Interviewer: How does a minibinder grip a helical surface where a few leucines lie among many charged and polar side chains? That is the problem posed by this site on YhjD, from Bacillaceae.

The target sequence is: MTRIPSDLRDAIEMSIYLPMTISIFSRDLLIIEKSPFKLQQPYLNLVEESLKLAQKDLAAVRRELKKNSIKVSEVKRDEAFTMYSFIFRGYEEQHNYFNPRIRNKVCELMEEYLFKAVKA

The starting binder, 91 residues long, is: SPRTEEEEELDDELYLELADIQDRAPNPEVRELARQAWRVVIRLKAGGASPETVRRRKRRLLRLLAEIRAREPGVSERLAELVYEFVASVQ

Modelled complex:
Amino acid sequence: MTRIPSDLRDAIEMSIYLPMTISIFSRDLLIIEKSPFKLQQPYLNLVEESLKLAQKDLAAVRRELKKNSIKVSEVKRDEAFTMYSFIFRGYEEQHNYFNPRIRNKVCELMEEYLFKAVKA
Amino acid sequence: SPRTEEEEELDDELYLELADIQDRAPNPEVRELARQAWRVVIRLKAGGASPETVRRRKRRLLRLLAEIRAREPGVSERLAELVYEFVASVQ
Repeated sequence: MTRIPSDLRDAIEMSIYLPMTISIFSRDLLIIEKSPFKLQQPYLNLVEESLKLAQKDLAAVRRELKKNSIKVSEVKRDEAFTMYSFIFRGYEEQHNYFNPRIRNKVCELMEEYLFKAVKA
Repeated sequence: SPRTEEEEELDDELYLELADIQDRAPNPEVRELARQAWRVVIRLKAGGASPETVRRRKRRLLRLLAEIRAREPGVSERLAELVYEFVASVQ
């Protein structure tokens, strides 16, 4: 039995969460641009920096998965679960992720990037 | 129609190149042009715009690339390739 090492498992999970995080930040930029803030630019700057940091991390994660010949695919999704396929060294593992937990992880990541962007 | 893995890798590289120019280009006009290009890429990637708006944004991205290259000729041919591929493939 070939098990994916824990550090590569972390990279796989980030490859799932970061695209979602980036999608939400990208959408939020558009919303802020069109919203009647008195001075919107500081909010735009914060989300833009957060988005750049997330984009940088996703690119690094994707490079690491490619180096290790790991493929991650969404197999199916319903209201409660999303199933992913992880292929490593020719072996497939399928894992069912609880959708509210995915949303919580993405929210945690958004907070992490926003606070990181403040310090940048 | 979702983008392929190869197209996503090229998109990642495009984001990183534009962010790098924003952070490190010696000419502040070039830094701002790269920021504007980065914003156009985000808008095109988000989808949902009319075909006319998509065409207008593609033209703007190409103009921004030309302005960047005119001001910093040392900007890599790789950036141009990434922009051209993105414009050709994004919907």

Designer: The binder meets the site with its first two helices. Each trial edits the incumbent, the best design so far, and is compared with it. Every structure and outcome here is a prediction, and none comes from a binding measurement.

Interviewer: The binder's E8, in helix 1, forms a salt bridge with target R62. What comes of E to Y at position 8?

Designer: It ranks worse. The tyrosine rests against R62, but a neutral ring probably cannot make up for the lost charge pair.

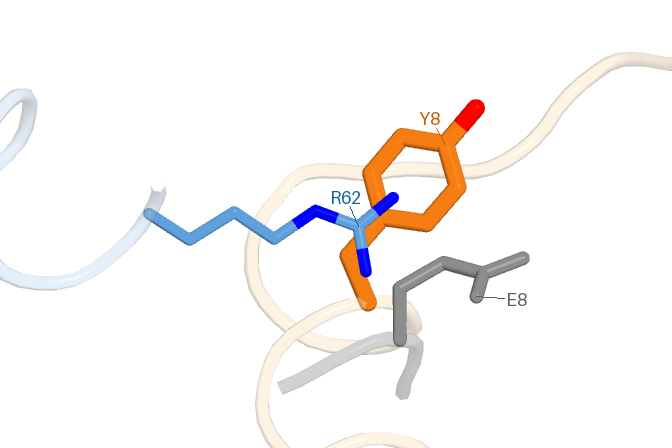
E to Y at position 8 beside target R62, with the old side chain gray, the new one orange and target residues blue. Here and below, any dashes link polar atoms that lie close in one sampled model; only those that persist from model to model count as bonds in the text.

Interviewer: In helix 2, binder I42 lies against target S26 and L51. What about I to L at position 42?

Designer: That ranks far better and becomes the incumbent. Leucine only grazes target S26, L29, L51 and Q55, while binder R39 gains contact with target L29. Leucine generally suits a helix better than isoleucine, which may help, but the contacts do not explain so large a gain.

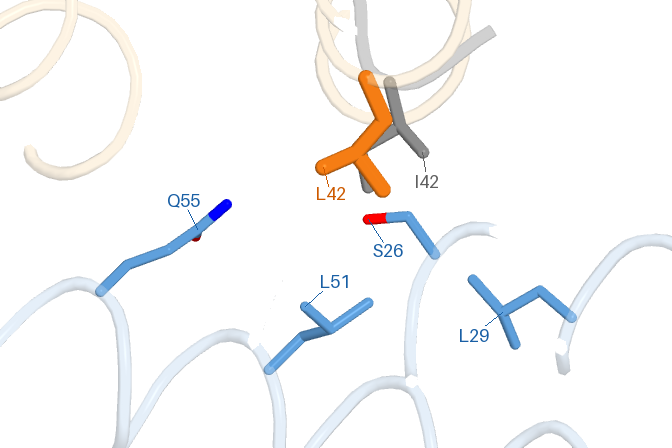
I to L at position 42, with target S26, L29, L51 and Q55.

Interviewer: Next come E to L at position 8 and Q to M at position 22. The glutamate pairs with target R62, and the glutamine hydrogen-bonds to target K52.

Designer: Together they rank far worse. Each new side chain touches the same partner without the polar bond, and a new salt bridge from binder D23 to K52 apparently fails to compensate. Either edit could be responsible.

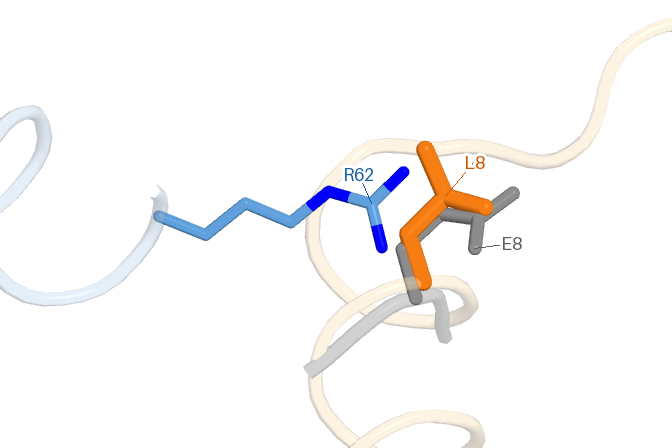
E to L at position 8, with target R62.

Interviewer: Binder R39 touches target L29 and bridges to target E33 and E48. How does R to Y at position 39 fare?

Designer: The design ranks worse. Tyrosine contacts L29 and E48 and hydrogen-bonds to the latter, but both salt bridges go. A spot between two glutamates seems to prefer a positive charge.

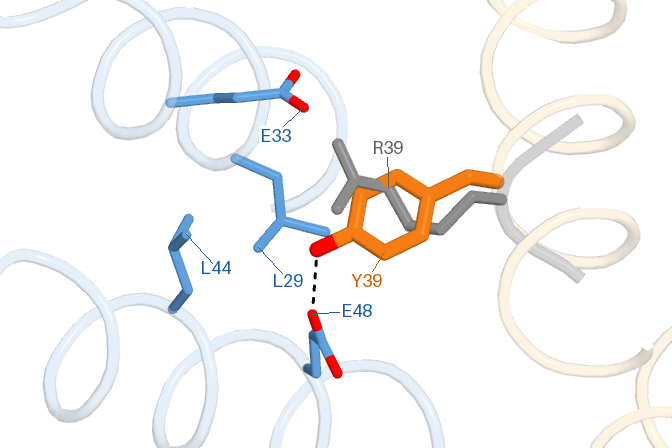
R to Y at position 39, with target L29, E33, L44 and E48.

Interviewer: Binder R43 leans on target L30 and pairs with target E33. And R to E at position 43?

Designer: It ranks about the same, so arginine stays. Glutamate keeps the L30 contact while bringing a like charge near E33, which suggests this particular salt bridge contributes little.

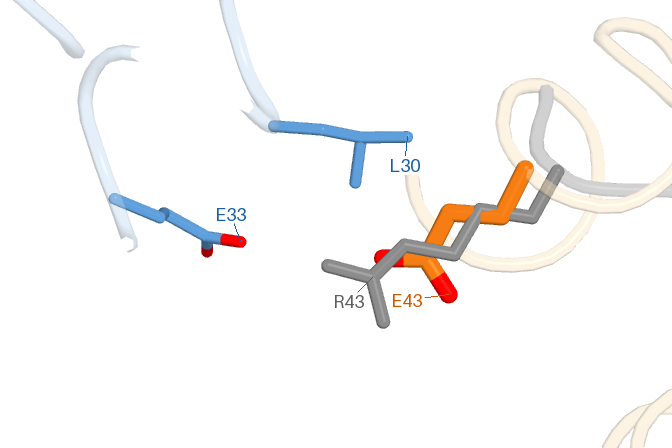
R to E at position 43, with target L30 and E33.

Interviewer: Binder D12 touches target A59 and pairs with target R62; binder L16 contacts target K56 and A59. What of D to M at position 12 with L to H at position 16?

Designer: The pair ranks far worse. No reliable placement of the binder emerges, so there are no new contacts to interpret. The lost charge, the lost leucine or both could matter.

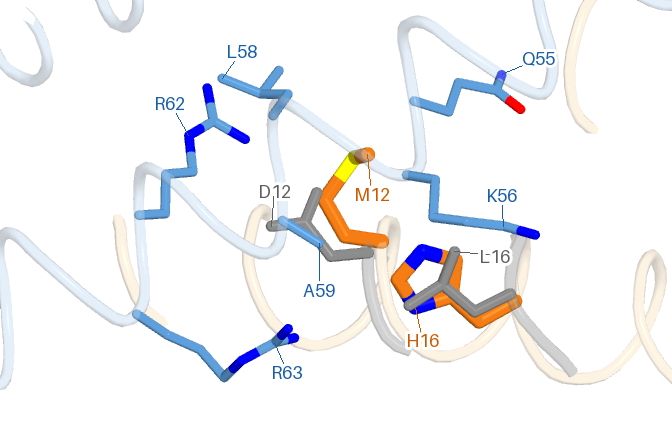
D to M at position 12 and L to H at position 16, with target K56, A59, R62 and their neighbours.

Interviewer: Suppose the only edit is D to Y at position 12, replacing that aspartate beside target A59 and R62.

Designer: This ranks far worse. The ring reaches target I22, Q55 and L58 instead, and binder D23 pairs with target K52. I infer that these contacts cannot repay the lost bridge to R62, or that the ring is too bulky.

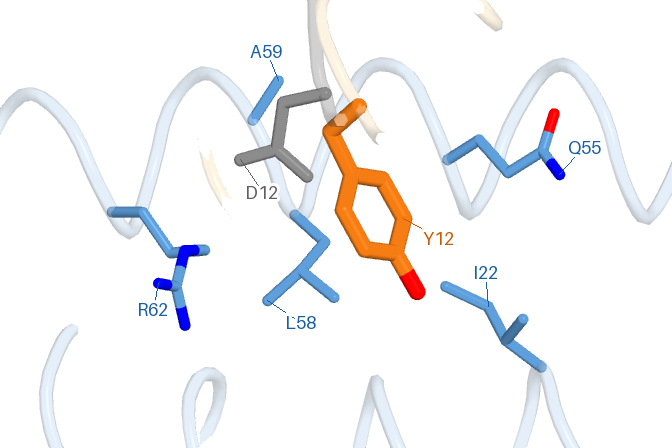
D to Y at position 12, with target I22, Q55, L58, A59 and R62.

Interviewer: And D to W at position 12, starting from the same contacts with target A59 and R62?

Designer: Tryptophan also ranks far worse, and how the binder would sit is uncertain. A large neutral group plausibly fits badly where a small acid meets an arginine.

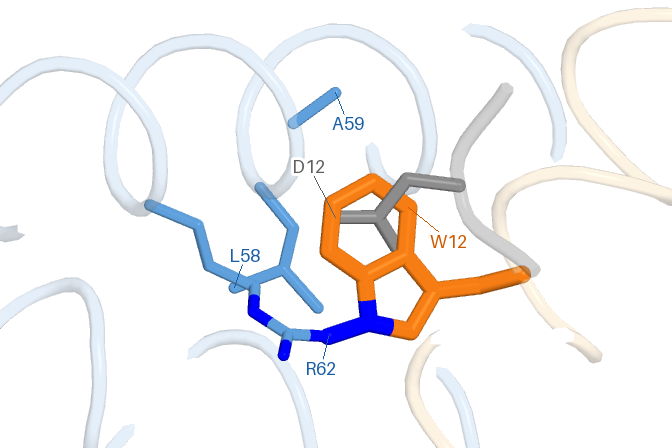
D to W at position 12, with target L58, A59 and R62.

Interviewer: In the incumbent, E8 both lies against target R62 and pairs with its charge. What does E to D at position 8 do?

Designer: The two rank about level, and glutamate is kept. Aspartate preserves both interactions despite being shorter, so charge appears to matter more than reach here.

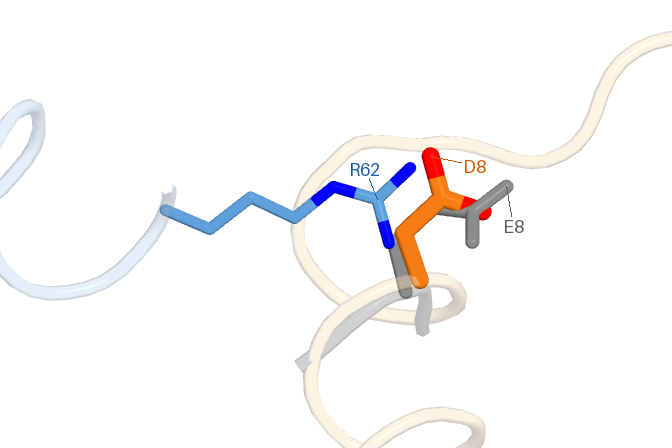
E to D at position 8, with target R62.

Interviewer: Now take L to I at position 42 with A to S at position 70. The leucine brushes target S26, L29, L51 and Q55; the alanine, in helix 3, has no lasting target contact.

Designer: That combination ranks far worse. Isoleucine settles back on S26 and L51, binder R39 loses target L29, and the serine makes no stable contact. Isoleucine is the likelier cause, since the opposite edit alone ranks far better, though serine may contribute.

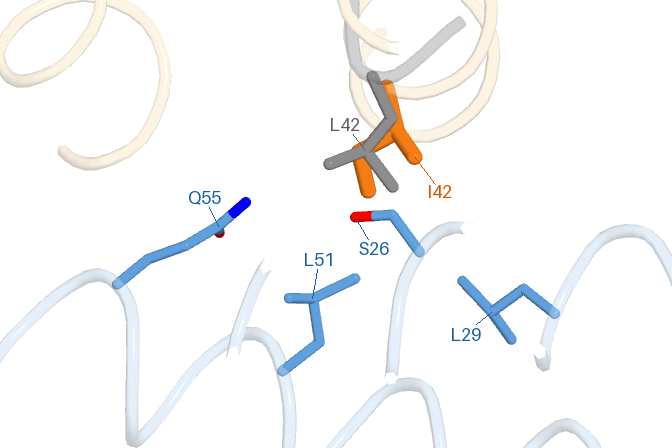
L to I at position 42, with target S26, L29, L51 and Q55.

Interviewer: Binder W38, in helix 2, lies across target E48, L51, K52 and Q55, and hydrogen-bonds to Q55. What follows from W to N at position 38?

Designer: A design that ranks far worse. Asparagine holds no consistent contact with the target, although binder D23 gains bridges to target K52 and K56. It is probably too small to replace the broad indole ring.

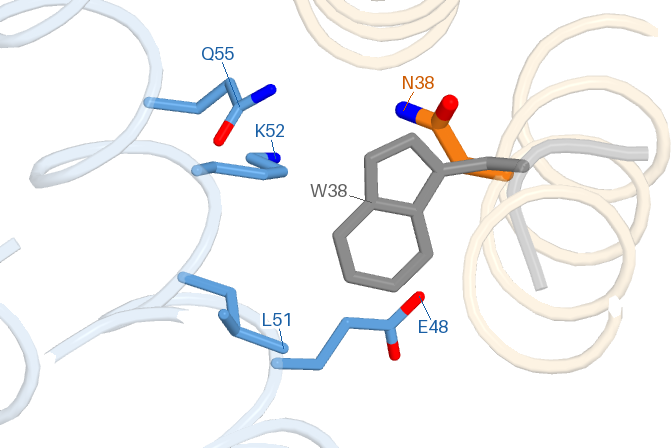
W to N at position 38, with target E48, L51, K52 and Q55.

Interviewer: Binder A19, in helix 1, touches target K52. How about A to I at position 19?

Designer: It ranks better and is carried forward. Isoleucine still touches K52, and binder D23 gains a salt bridge to target K56. The larger side chain may cover more of the nonpolar stem of K52.

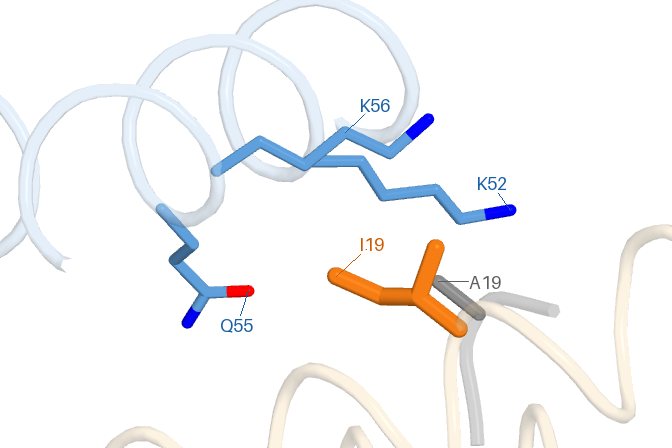
A to I at position 19, with target K52, Q55 and K56.

Interviewer: The next trial joins E to Y at position 9 and A to L at position 46. The glutamate touches and pairs with target K66, while the alanine has no regular partner.

Designer: The result ranks better, and both edits enter the incumbent. Tyrosine gives up the salt bridge and lies against target R62 and K66, while leucine reaches target S26 and R27 from helix 2. Added packing likely helps, but neither edit can be credited separately.

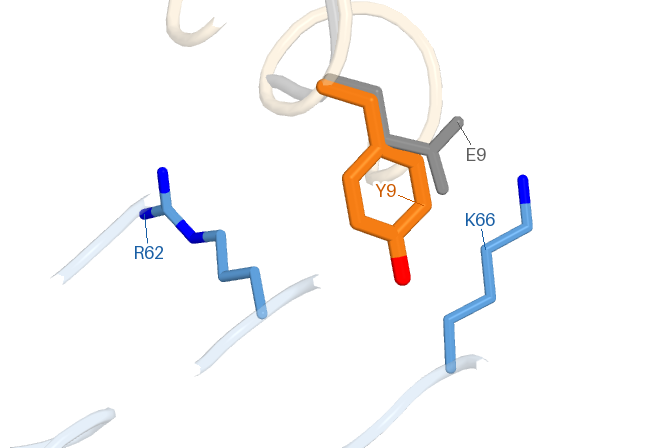
E to Y at position 9, with target R62 and K66.

Interviewer: Binder I19 now rests on target K52. What happens with I to Q at position 19?

Designer: The ranking is essentially unchanged, and isoleucine remains. Glutamine keeps the K52 contact and adds a hydrogen bond to target Q55, so a medium-sized polar side chain seems to serve as well.

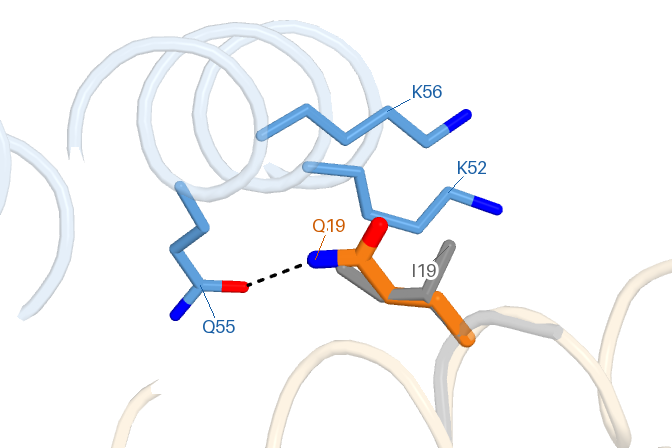
I to Q at position 19, with target K52, Q55 and K56.

Interviewer: Binder D12 still touches target A59 and bridges to target R62. What about D to N at position 12?

Designer: Asparagine ranks worse. It contacts target L58 and A59 and hydrogen-bonds to target R62 and the backbone of Q55. Nearby contacts shift too, with binder E13 pairing with target R63. Since the side chain hardly changes size, the missing charge is the likely cost.

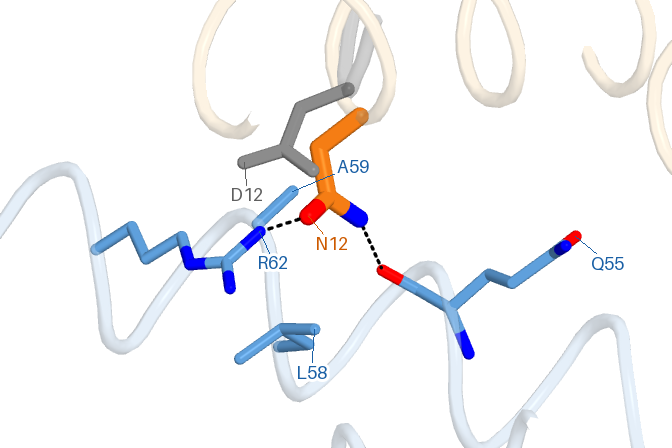
D to N at position 12, with target Q55, L58, A59 and R62.

Interviewer: Where does I to Y at position 19 land, replacing the isoleucine on target K52?

Designer: It ranks far worse. Tyrosine spreads over target K52, Q55 and K56 and hydrogen-bonds to Q55, but binder W38 loses its packing against Q55. The new ring may crowd the interface beside the tryptophan.

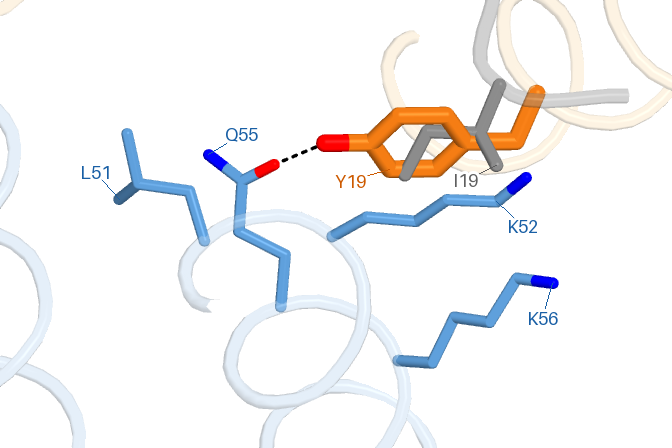
I to Y at position 19, with target L51, K52, Q55 and K56.

Interviewer: Binder Y15, in helix 1, sits against target Q55. And Y to S at position 15?

Designer: That ranks about even, so tyrosine stays. Serine hydrogen-bonds to Q55, suggesting the ring is dispensable. Binder W38 loses its packing against Q55 here too, so that loss alone cannot explain the previous trial.

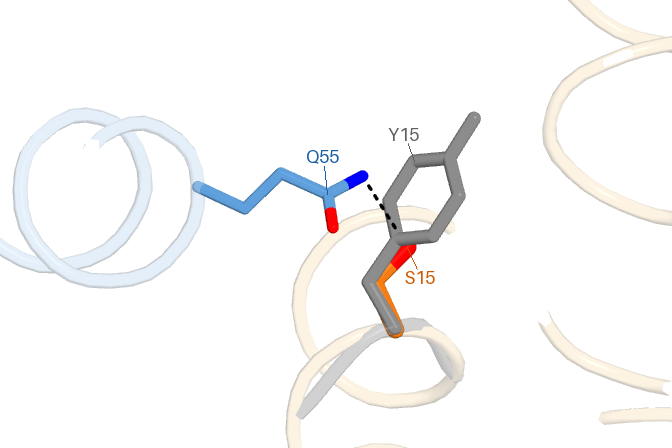
Y to S at position 15, with target Q55.

Interviewer: What does W to D at position 38 give, where the tryptophan spans target E48, L51, K52 and Q55?

Designer: It ranks far worse. Aspartate only skims K52 and Q55, and binder Q22 loses its hydrogen bond to K52 as binder D23 pairs with that lysine. As with asparagine, losing the broad ring is the probable cause.

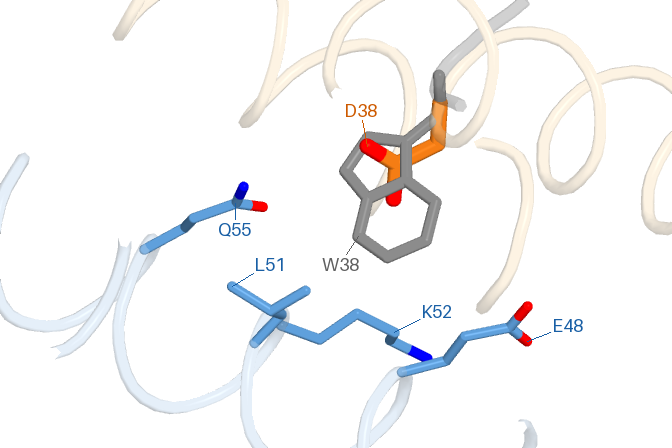
W to D at position 38, with target E48, L51, K52 and Q55.

Interviewer: Which design is best overall?

Designer: The one carrying E to Y at position 9, A to I at position 19, I to L at position 42 and A to L at position 46. It ranks far better than the start, and its interface is predicted with confidence.

Its sequence is: SPRTEEEEYLDDELYLELIDIQDRAPNPEVRELARQAWRVVLRLKLGGASPETVRRRKRRLLRLLAEIRAREPGVSERLAELVYEFVASVQ

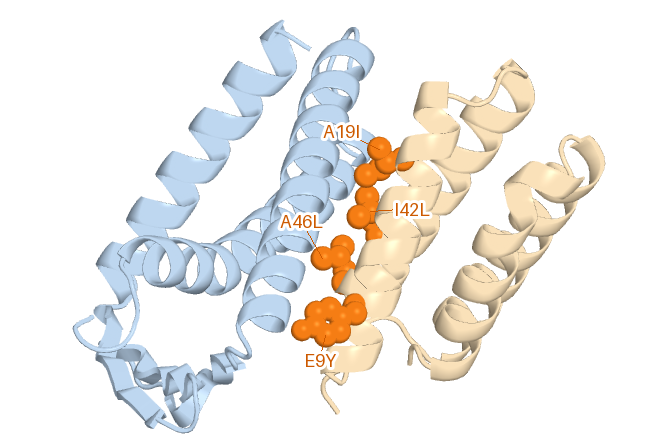
The whole final complex, with the target pale blue, the binder pale orange and side chains that differ from the start as orange spheres.

Interviewer: So what does this target want from a binder?

Designer: On binder helix 2, the predictions favor tryptophan at position 38 across target E48, L51, K52 and Q55, arginine at 39 between target E33 and E48, and leucine at 42 beside target L51. On helix 1, they favor aspartate at 12 and either acid at 8, both facing target R62, plus a medium-sized side chain at 19, isoleucine or glutamine, against target K52. Tyrosine at 9 and leucine at 46 are favored as a pair, while position 15 tolerates serine and 43 tolerates glutamate.

The predictions argue against neutralizing binder positions 8, 12 or 39, placing a small polar residue at 38, returning to isoleucine at 42, or putting an aromatic ring at 12 or 19, even when the new side chain touches more of the target.